Substitutions in a minibinder against a TrpR-like protein

The target is a TrpR-like protein of the YerC/YecD family from the Microgenomates group, and the sequence used may be one domain of it.

Target sequence: MSRISKHPNEEIVENKLYDIFINSIKNINQTEDVVSFLNDLLSPQEKVMLAKRIGVAYLLLQGKYTYDEIKKALRVSLGTIAKIHAVLALQGEGFRKTLQKIIFKKNVKNSLSELLEILTPLPPKGVSRGEWHKSRRQARWKREEPL

Starting design, 69 residues: DEMSSEELQATFTAIFQAAANSGSPAELRRFLQNLDEREDDIDDGDDAEEKRAFLRRLARRVRELLAAQ

Predicted complex (target, then binder):
Amino acid sequence: MSRISKHPNEEIVENKLYDIFINSIKNINQTEDVVSFLNDLLSPQEKVMLAKRIGVAYLLLQGKYTYDEIKKALRVSLGTIAKIHAVLALQGEGFRKTLQKIIFKKNVKNSLSELLEILTPLPPKGVSRGEWHKSRRQARWKREEPL
Amino acid sequence: DEMSSEELQATFTAIFQAAANSGSPAELRRFLQNLDEREDDIDDGDDAEEKRAFLRRLARRVRELLAAQ
Repeated sequence: MSRISKHPNEEIVENKLYDIFINSIKNINQTEDVVSFLNDLLSPQEKVMLAKRIGVAYLLLQGKYTYDEIKKALRVSLGTIAKIHAVLALQGEGFRKTLQKIIFKKNVKNSLSELLEILTPLPPKGVSRGEWHKSRRQARWKREEPL
Repeated sequence: DEMSSEELQATFTAIFQAAANSGSPAELRRFLQNLDEREDDIDDGDDAEEKRAFLRRLARRVRELLAAQ
């Protein structure tokens, strides 16, 4: 095993590859082209994993859910949730900007609202269903408002 | 997704600092619950007790901050 962890040529190649990757994404404009590119680049499992990471970031930014609630909704490990949470704590500008833009798009807004409804707990014993559903509808309405 | 003890400590220290800096007791209480959930999720292994001990120490710090409110 080499004592040298990385050669200068490896770093140069990695930087060029990263530039190609970023420019490839930057130059996609149409939804159909984004889907086609991601289907070519990623396995089905990789696509799900990345989508779950974005979902974790979104739910954490809502500031209303425990790790167990997020784990159950998205079927991710608590370790994955904590790693994304640390990213938001140390930086997170990319997530905040991108997710705000995504929320204003109709199709994604509806999908994110559905995730939030999955997280709504059942009413406590003894609470009427009418009161419980009214409270849930008010919270859902607030989350569906544009920010 | 498995973390080393070093990675876990760095991860939860960063989250703690953000929760403490927020000035929000609600955020600190939520973080405390997340610490308990993570501790219960630690699998047996070489570093398991070190990880649990760290999470318990951090939970104690959060409780001290909440008590000072």

The starting design meets the target with two helices. On helix 1, binder residues T11, F12, A14, I15 and A18 cover a helical stretch of the target comprising A82, H85, A86, A89 and L90, with F12 also reaching target Y67. On helix 2, binder R30, Q33, N34 and E37 follow the target from loop residue G63 to D68, while binder D41 pairs with target K71 and rests against L78. Binder M3, in a loop, lies against target G79 and K83.

All structures and outcomes here come from computational prediction, and none has been measured. Each round alters the running best and is compared with it.

1. E7D scores about level with the starting design, which remains the running best. Neither glutamate nor the shorter aspartate holds a steady contact with the target from this helix 1 position. Binder E37 picks up a hydrogen bond to target T66, without evident benefit.

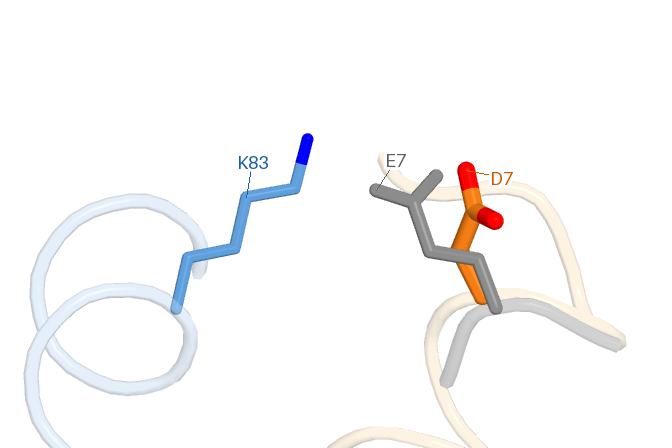
E7D near target K83; in the close-ups the old side chain is gray, the new one orange and target residues blue. In every panel, a dashed line is a polar contact in that particular model; the discussion ignores those that don't recur across predictions.

2. A19E scores above the starting design and becomes the running best. The alanine on helix 1 has no steady partner, whereas the glutamate just reaches target H85. Binder R38 also settles against target L78, and binder I15 loses contact with target A82. A carboxylate can be a good neighbour for histidine, but so light a touch explains the gain only tentatively.

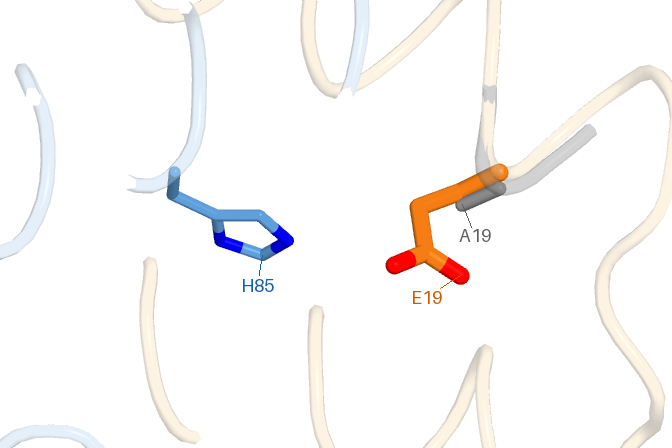
A19E with target H85.

3. D1Q/E37A scores above the running best, and both substitutions are carried forward. At the binder's N terminus, a faint contact with target K83 disappears. On helix 2, E37 hydrogen-bonds to the backbone of target Y67 and D68 but also brings its negative charge close to D68; alanine only grazes D68 and L78. Binder R30 gains packing against target Y65, and binder D41 loses its salt bridge to K71. Relief of charge repulsion plausibly outweighs the lost bonds, although neither substitution is tested alone.

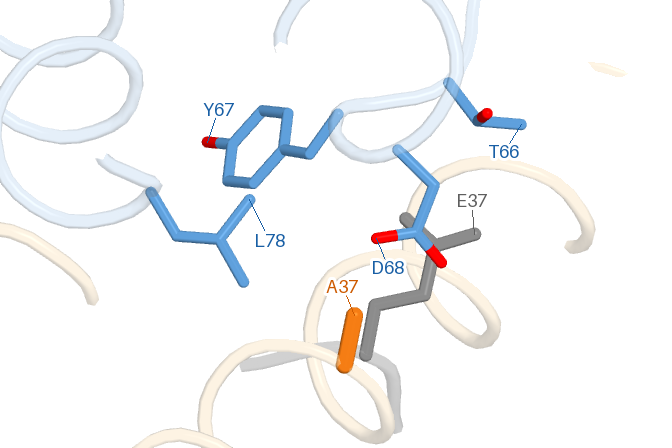
E37A with target T66, Y67, D68 and L78.

4. N34F scores far below the running best and is discarded. The asparagine on helix 2 packs against target Y67 and hydrogen-bonds to its backbone; with phenylalanine, the binder cannot be placed reliably. The ring cannot make that bond and is probably too bulky for so close an approach to the target's main chain.

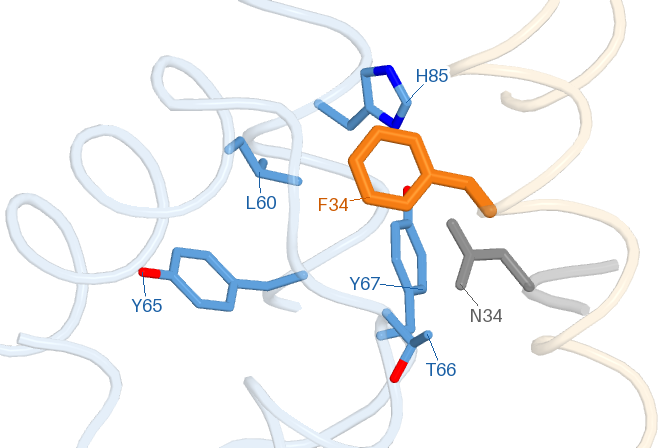
N34F with target L60, Y65, T66, Y67 and H85.

5. With D41G, the design falls far below the running best. The aspartate leans on target L78, while glycine makes no steady contact, and binder T11 also parts from target A86. The salt bridge to K71 is already absent from the running best, so the likelier causes are lost packing and glycine's tendency to loosen a helix.

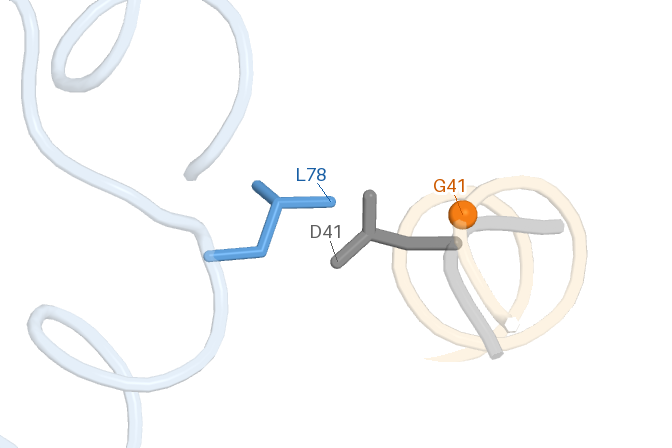
D41G with target L78.

6. F12Y/A14V scores much the same as the running best and is not kept. On helix 1, tyrosine preserves the phenylalanine's contacts with target Y67 and A82, and valine adds target A86 to the alanine's contact with L90. Binder D41 regains its salt bridge, but binder T11 and A18 lose hold of target A86 and A89, respectively. The extra bulk seems to redistribute the packing without improving it.

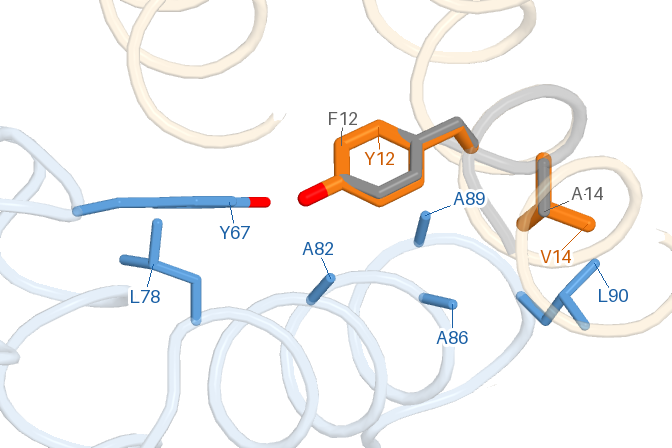
F12Y/A14V with target Y67, L78, A82, A86, A89 and L90, the old binder laid onto the new pose.

7. R30G scores far below the running best. The arginine on helix 2 hydrogen-bonds to the backbone of target G63 and lies along K64, Y65 and T66. The glycine variant yields no dependable model of the complex, which suggests that this long side chain anchors the binder to the target loop, though a weakened helix may contribute.

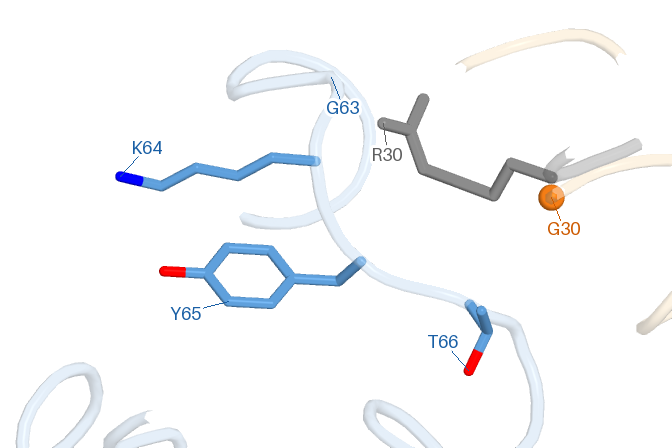
R30G with target G63, K64, Y65 and T66, the variant laid onto the earlier design's pose.

8. R30H also lands far below the running best, with the binder's position again uncertain. Histidine can donate a hydrogen bond, but it is shorter than arginine and mostly uncharged. It presumably cannot both stretch along the target loop and reach the backbone of G63.

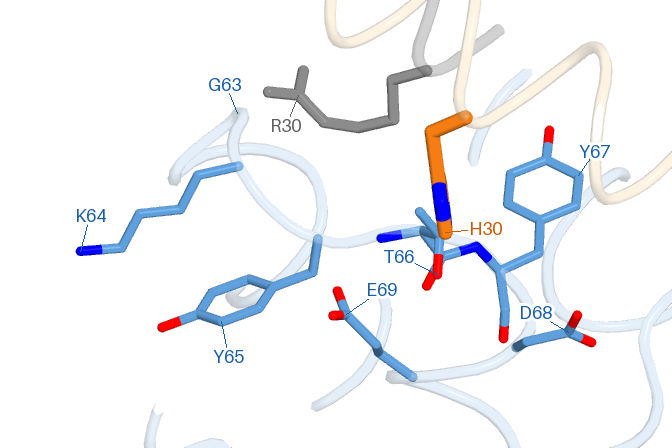
R30H with target residues G63 to E69, the variant laid onto the earlier design's pose.

9. R30E/A37K scores far below the running best, and no credible pose emerges. Glutamate reverses the charge at binder position 30 and cannot donate arginine's hydrogen bond. Lysine replaces an alanine that only brushes target D68 and L78, and might in principle attract D68. Losing R30 is probably enough to explain the drop, so the lysine's own effect remains unknown.

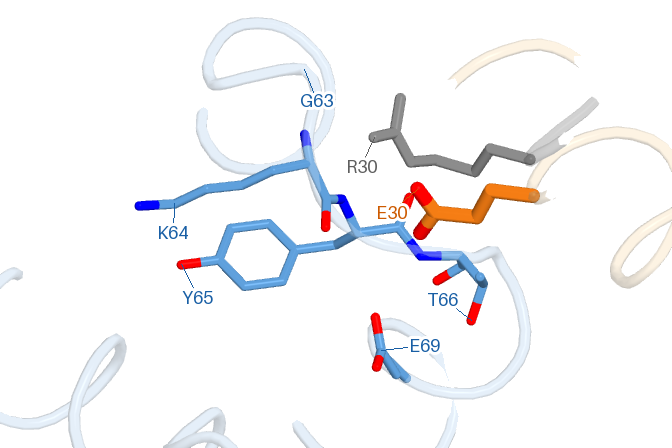
R30E with target G63, K64, Y65, T66 and E69, the variant laid onto the earlier design's pose.

10. E7R puts the design far below the running best. Although it has no steady partner in the starting design, binder E7 forms a salt bridge with target K83 in the current one. Arginine would set two positive charges together, a likely reason that the variant finds no reliable placement. This fits the neutral result of E7D, which keeps the negative charge.

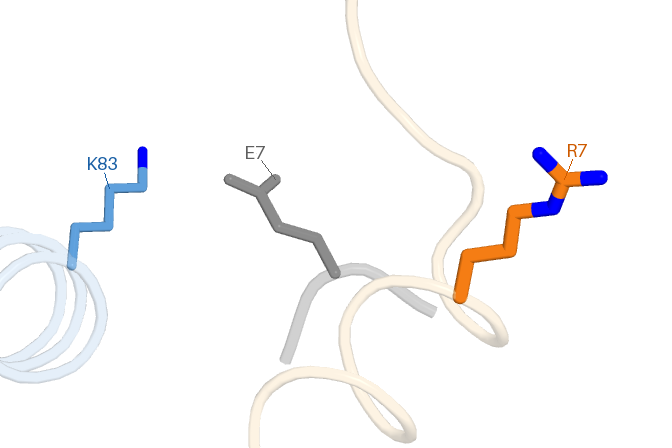
E7R with target K83, the variant laid onto the earlier design's pose.

11. A18G/R38V scores far below the running best. Binder A18 on helix 1 packs against target A89, and binder R38 on helix 2 against L78; after the substitutions, the arrangement of the complex is unresolved. Glycine removes a methyl group, valine has less reach than arginine, and both suit helices less well than the residues they replace. Their shares of the loss cannot be separated.

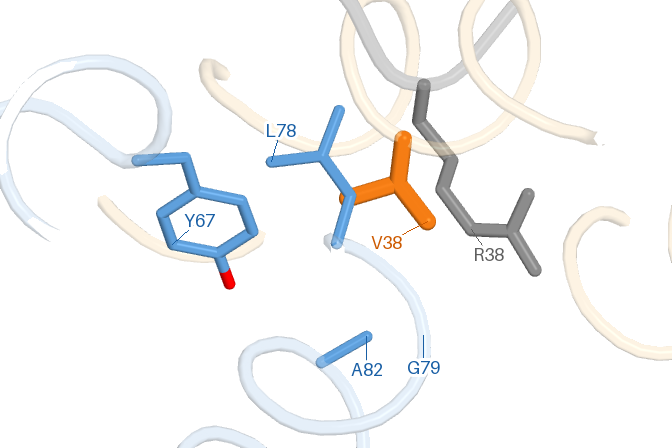
R38V with target Y67, L78, G79 and A82.

12. R38Y scores above the running best and takes its place. Tyrosine keeps the contact with target L78 and extends it to G79, while binder D41 recovers its salt bridge with target K71. Glycine leaves the surface of the target helix open, and a flat ring probably covers that patch better than a flexible, charged arginine.

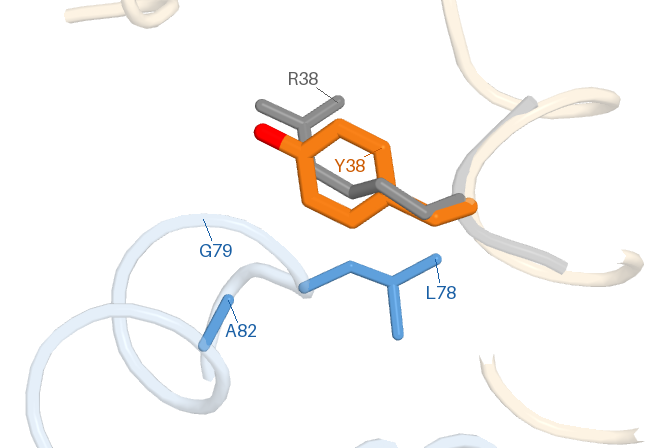
R38Y with target L78, G79 and A82.

13. R30H, now made alongside Y38, scores below the running best. This time a pose is obtained, in which histidine hydrogen-bonds to the backbone of target Y65, giving up arginine's bond to G63 and its packing against K64 and T66. Binder E19 gains a hydrogen bond to target H85. The loss is milder than in round 8, perhaps because Y38 steadies the interface, but arginine is still favored.

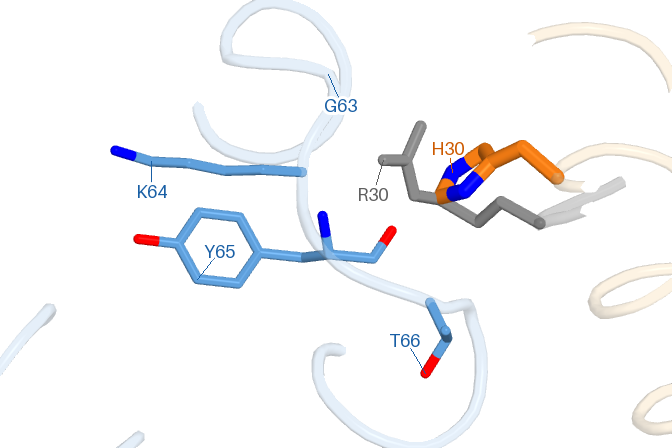
R30H with target G63, K64, Y65 and T66.

14. Q33R/D40A leaves the score essentially unchanged and is not adopted. Arginine, like the glutamine before it, only skims target T66, and neither residue at binder position 40 has a steady partner. Both helix 2 positions appear peripheral, since the pair shifts the binder's charge with little consequence.

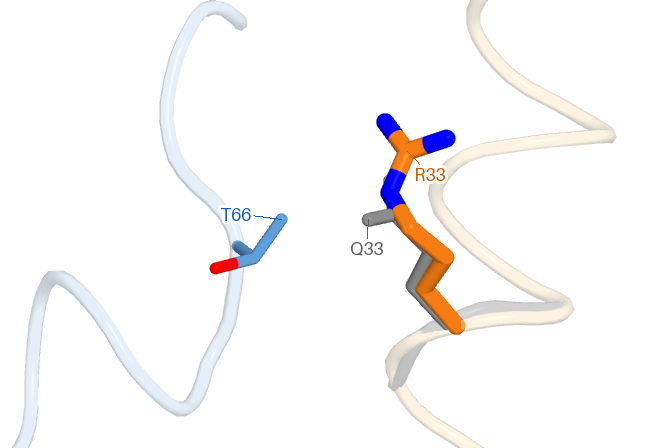
Q33R with target T66.

15. I15N/N34Q scores far below the running best and gives no trustworthy pose. Asparagine puts a polar group where isoleucine packs against target H85 and A86. Glutamine keeps the amide that at binder position 34 bonds to the backbone of target Y67, but moves it outward by one carbon. Either change could disrupt the fit.

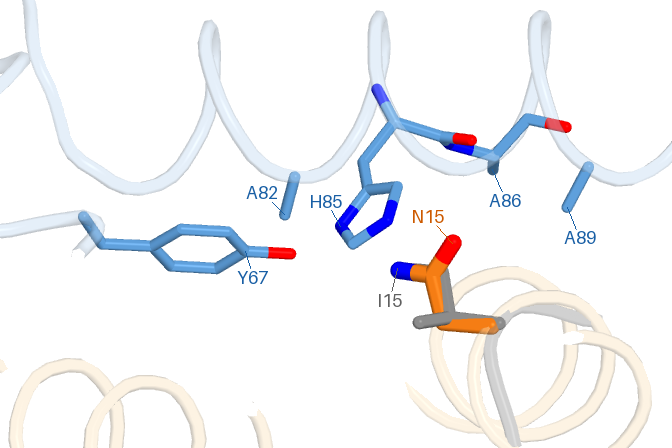
I15N with target Y67, A82, H85, A86 and A89, the variant laid onto the earlier design's pose.

16. I15F on its own falls far below the running best. The ring retains target H85 and A86 and adds A89, and the backbone of binder Q1 gains a hydrogen bond to target K83. However, binder T11 loses target A82 and A86, and binder A14 loses L90. The larger side chain seems to prop helix 1 away from the target at its neighbours' expense.

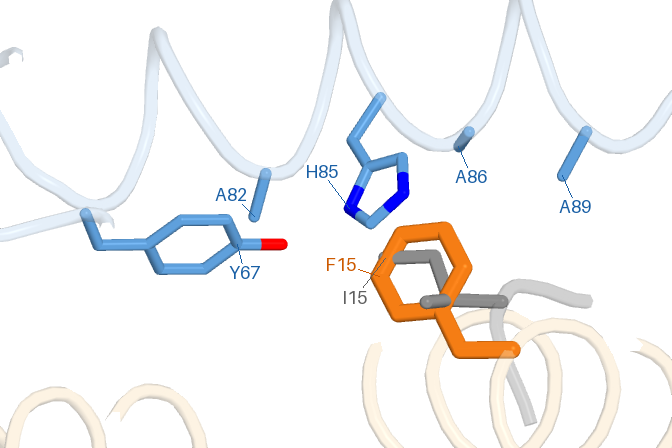
I15F with target Y67, A82, H85, A86 and A89.

17. I15L/E19K scores below the running best. Leucine touches target H85 and A86 as isoleucine does, and lysine, like glutamate, only brushes H85. Yet binder T11 loses target A86, and binder A18 loses A89. Leucine's different branching may unseat the helix, or the charge reversal may undo the gain of round 2; this pair cannot distinguish the two.

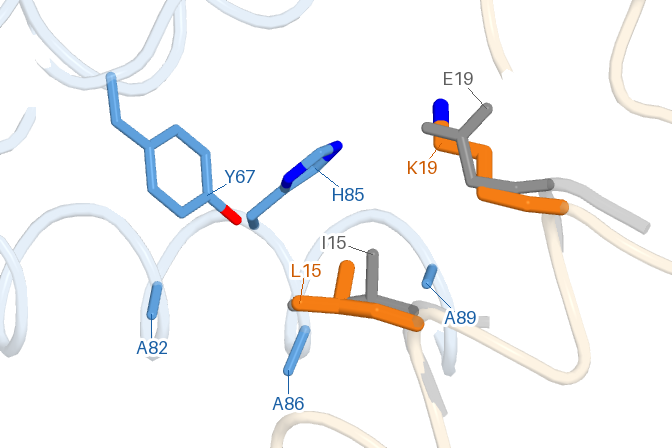
I15L/E19K with target Y67, A82, H85, A86 and A89.

The best design overall is that of round 12, which carries D1Q/A19E/E37A/R38Y. It scores far above the starting design, and its interface is predicted with confidence.

Final design: QEMSSEELQATFTAIFQAEANSGSPAELRRFLQNLDAYEDDIDDGDDAEEKRAFLRRLARRVRELLAAQ

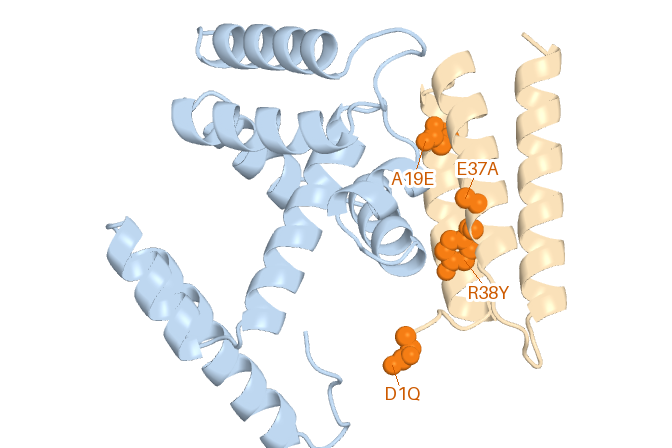
The whole final complex, with the target pale blue, the binder pale orange and the side chains that differ from the start as orange spheres.

For this target, the predictions favor a close, largely nonpolar fit of binder helix 1 against the surface from target A82 to L90. Binder T11, F12, A14, I15 and A18 carry this contact, with the medium-sized, branched isoleucine preferred at position 15. Slightly larger residues at 12 and 14 are tolerated together. Acidic residues are favored at binder position 7, near target K83, and at 19, beside H85.

On helix 2, the predictions favor the reach and hydrogen bonding of R30 at target G63, the short amide of N34 at Y67, an aromatic ring at 38 over L78 and G79, and D41 beside L78 and K71. Alanine at 37 accompanies a gain, plausibly by keeping negative charge away from target D68. They disfavor shortening R30, placing a phenyl ring at 15 or 34, putting a positive charge at 7, and introducing glycine at helical contact positions.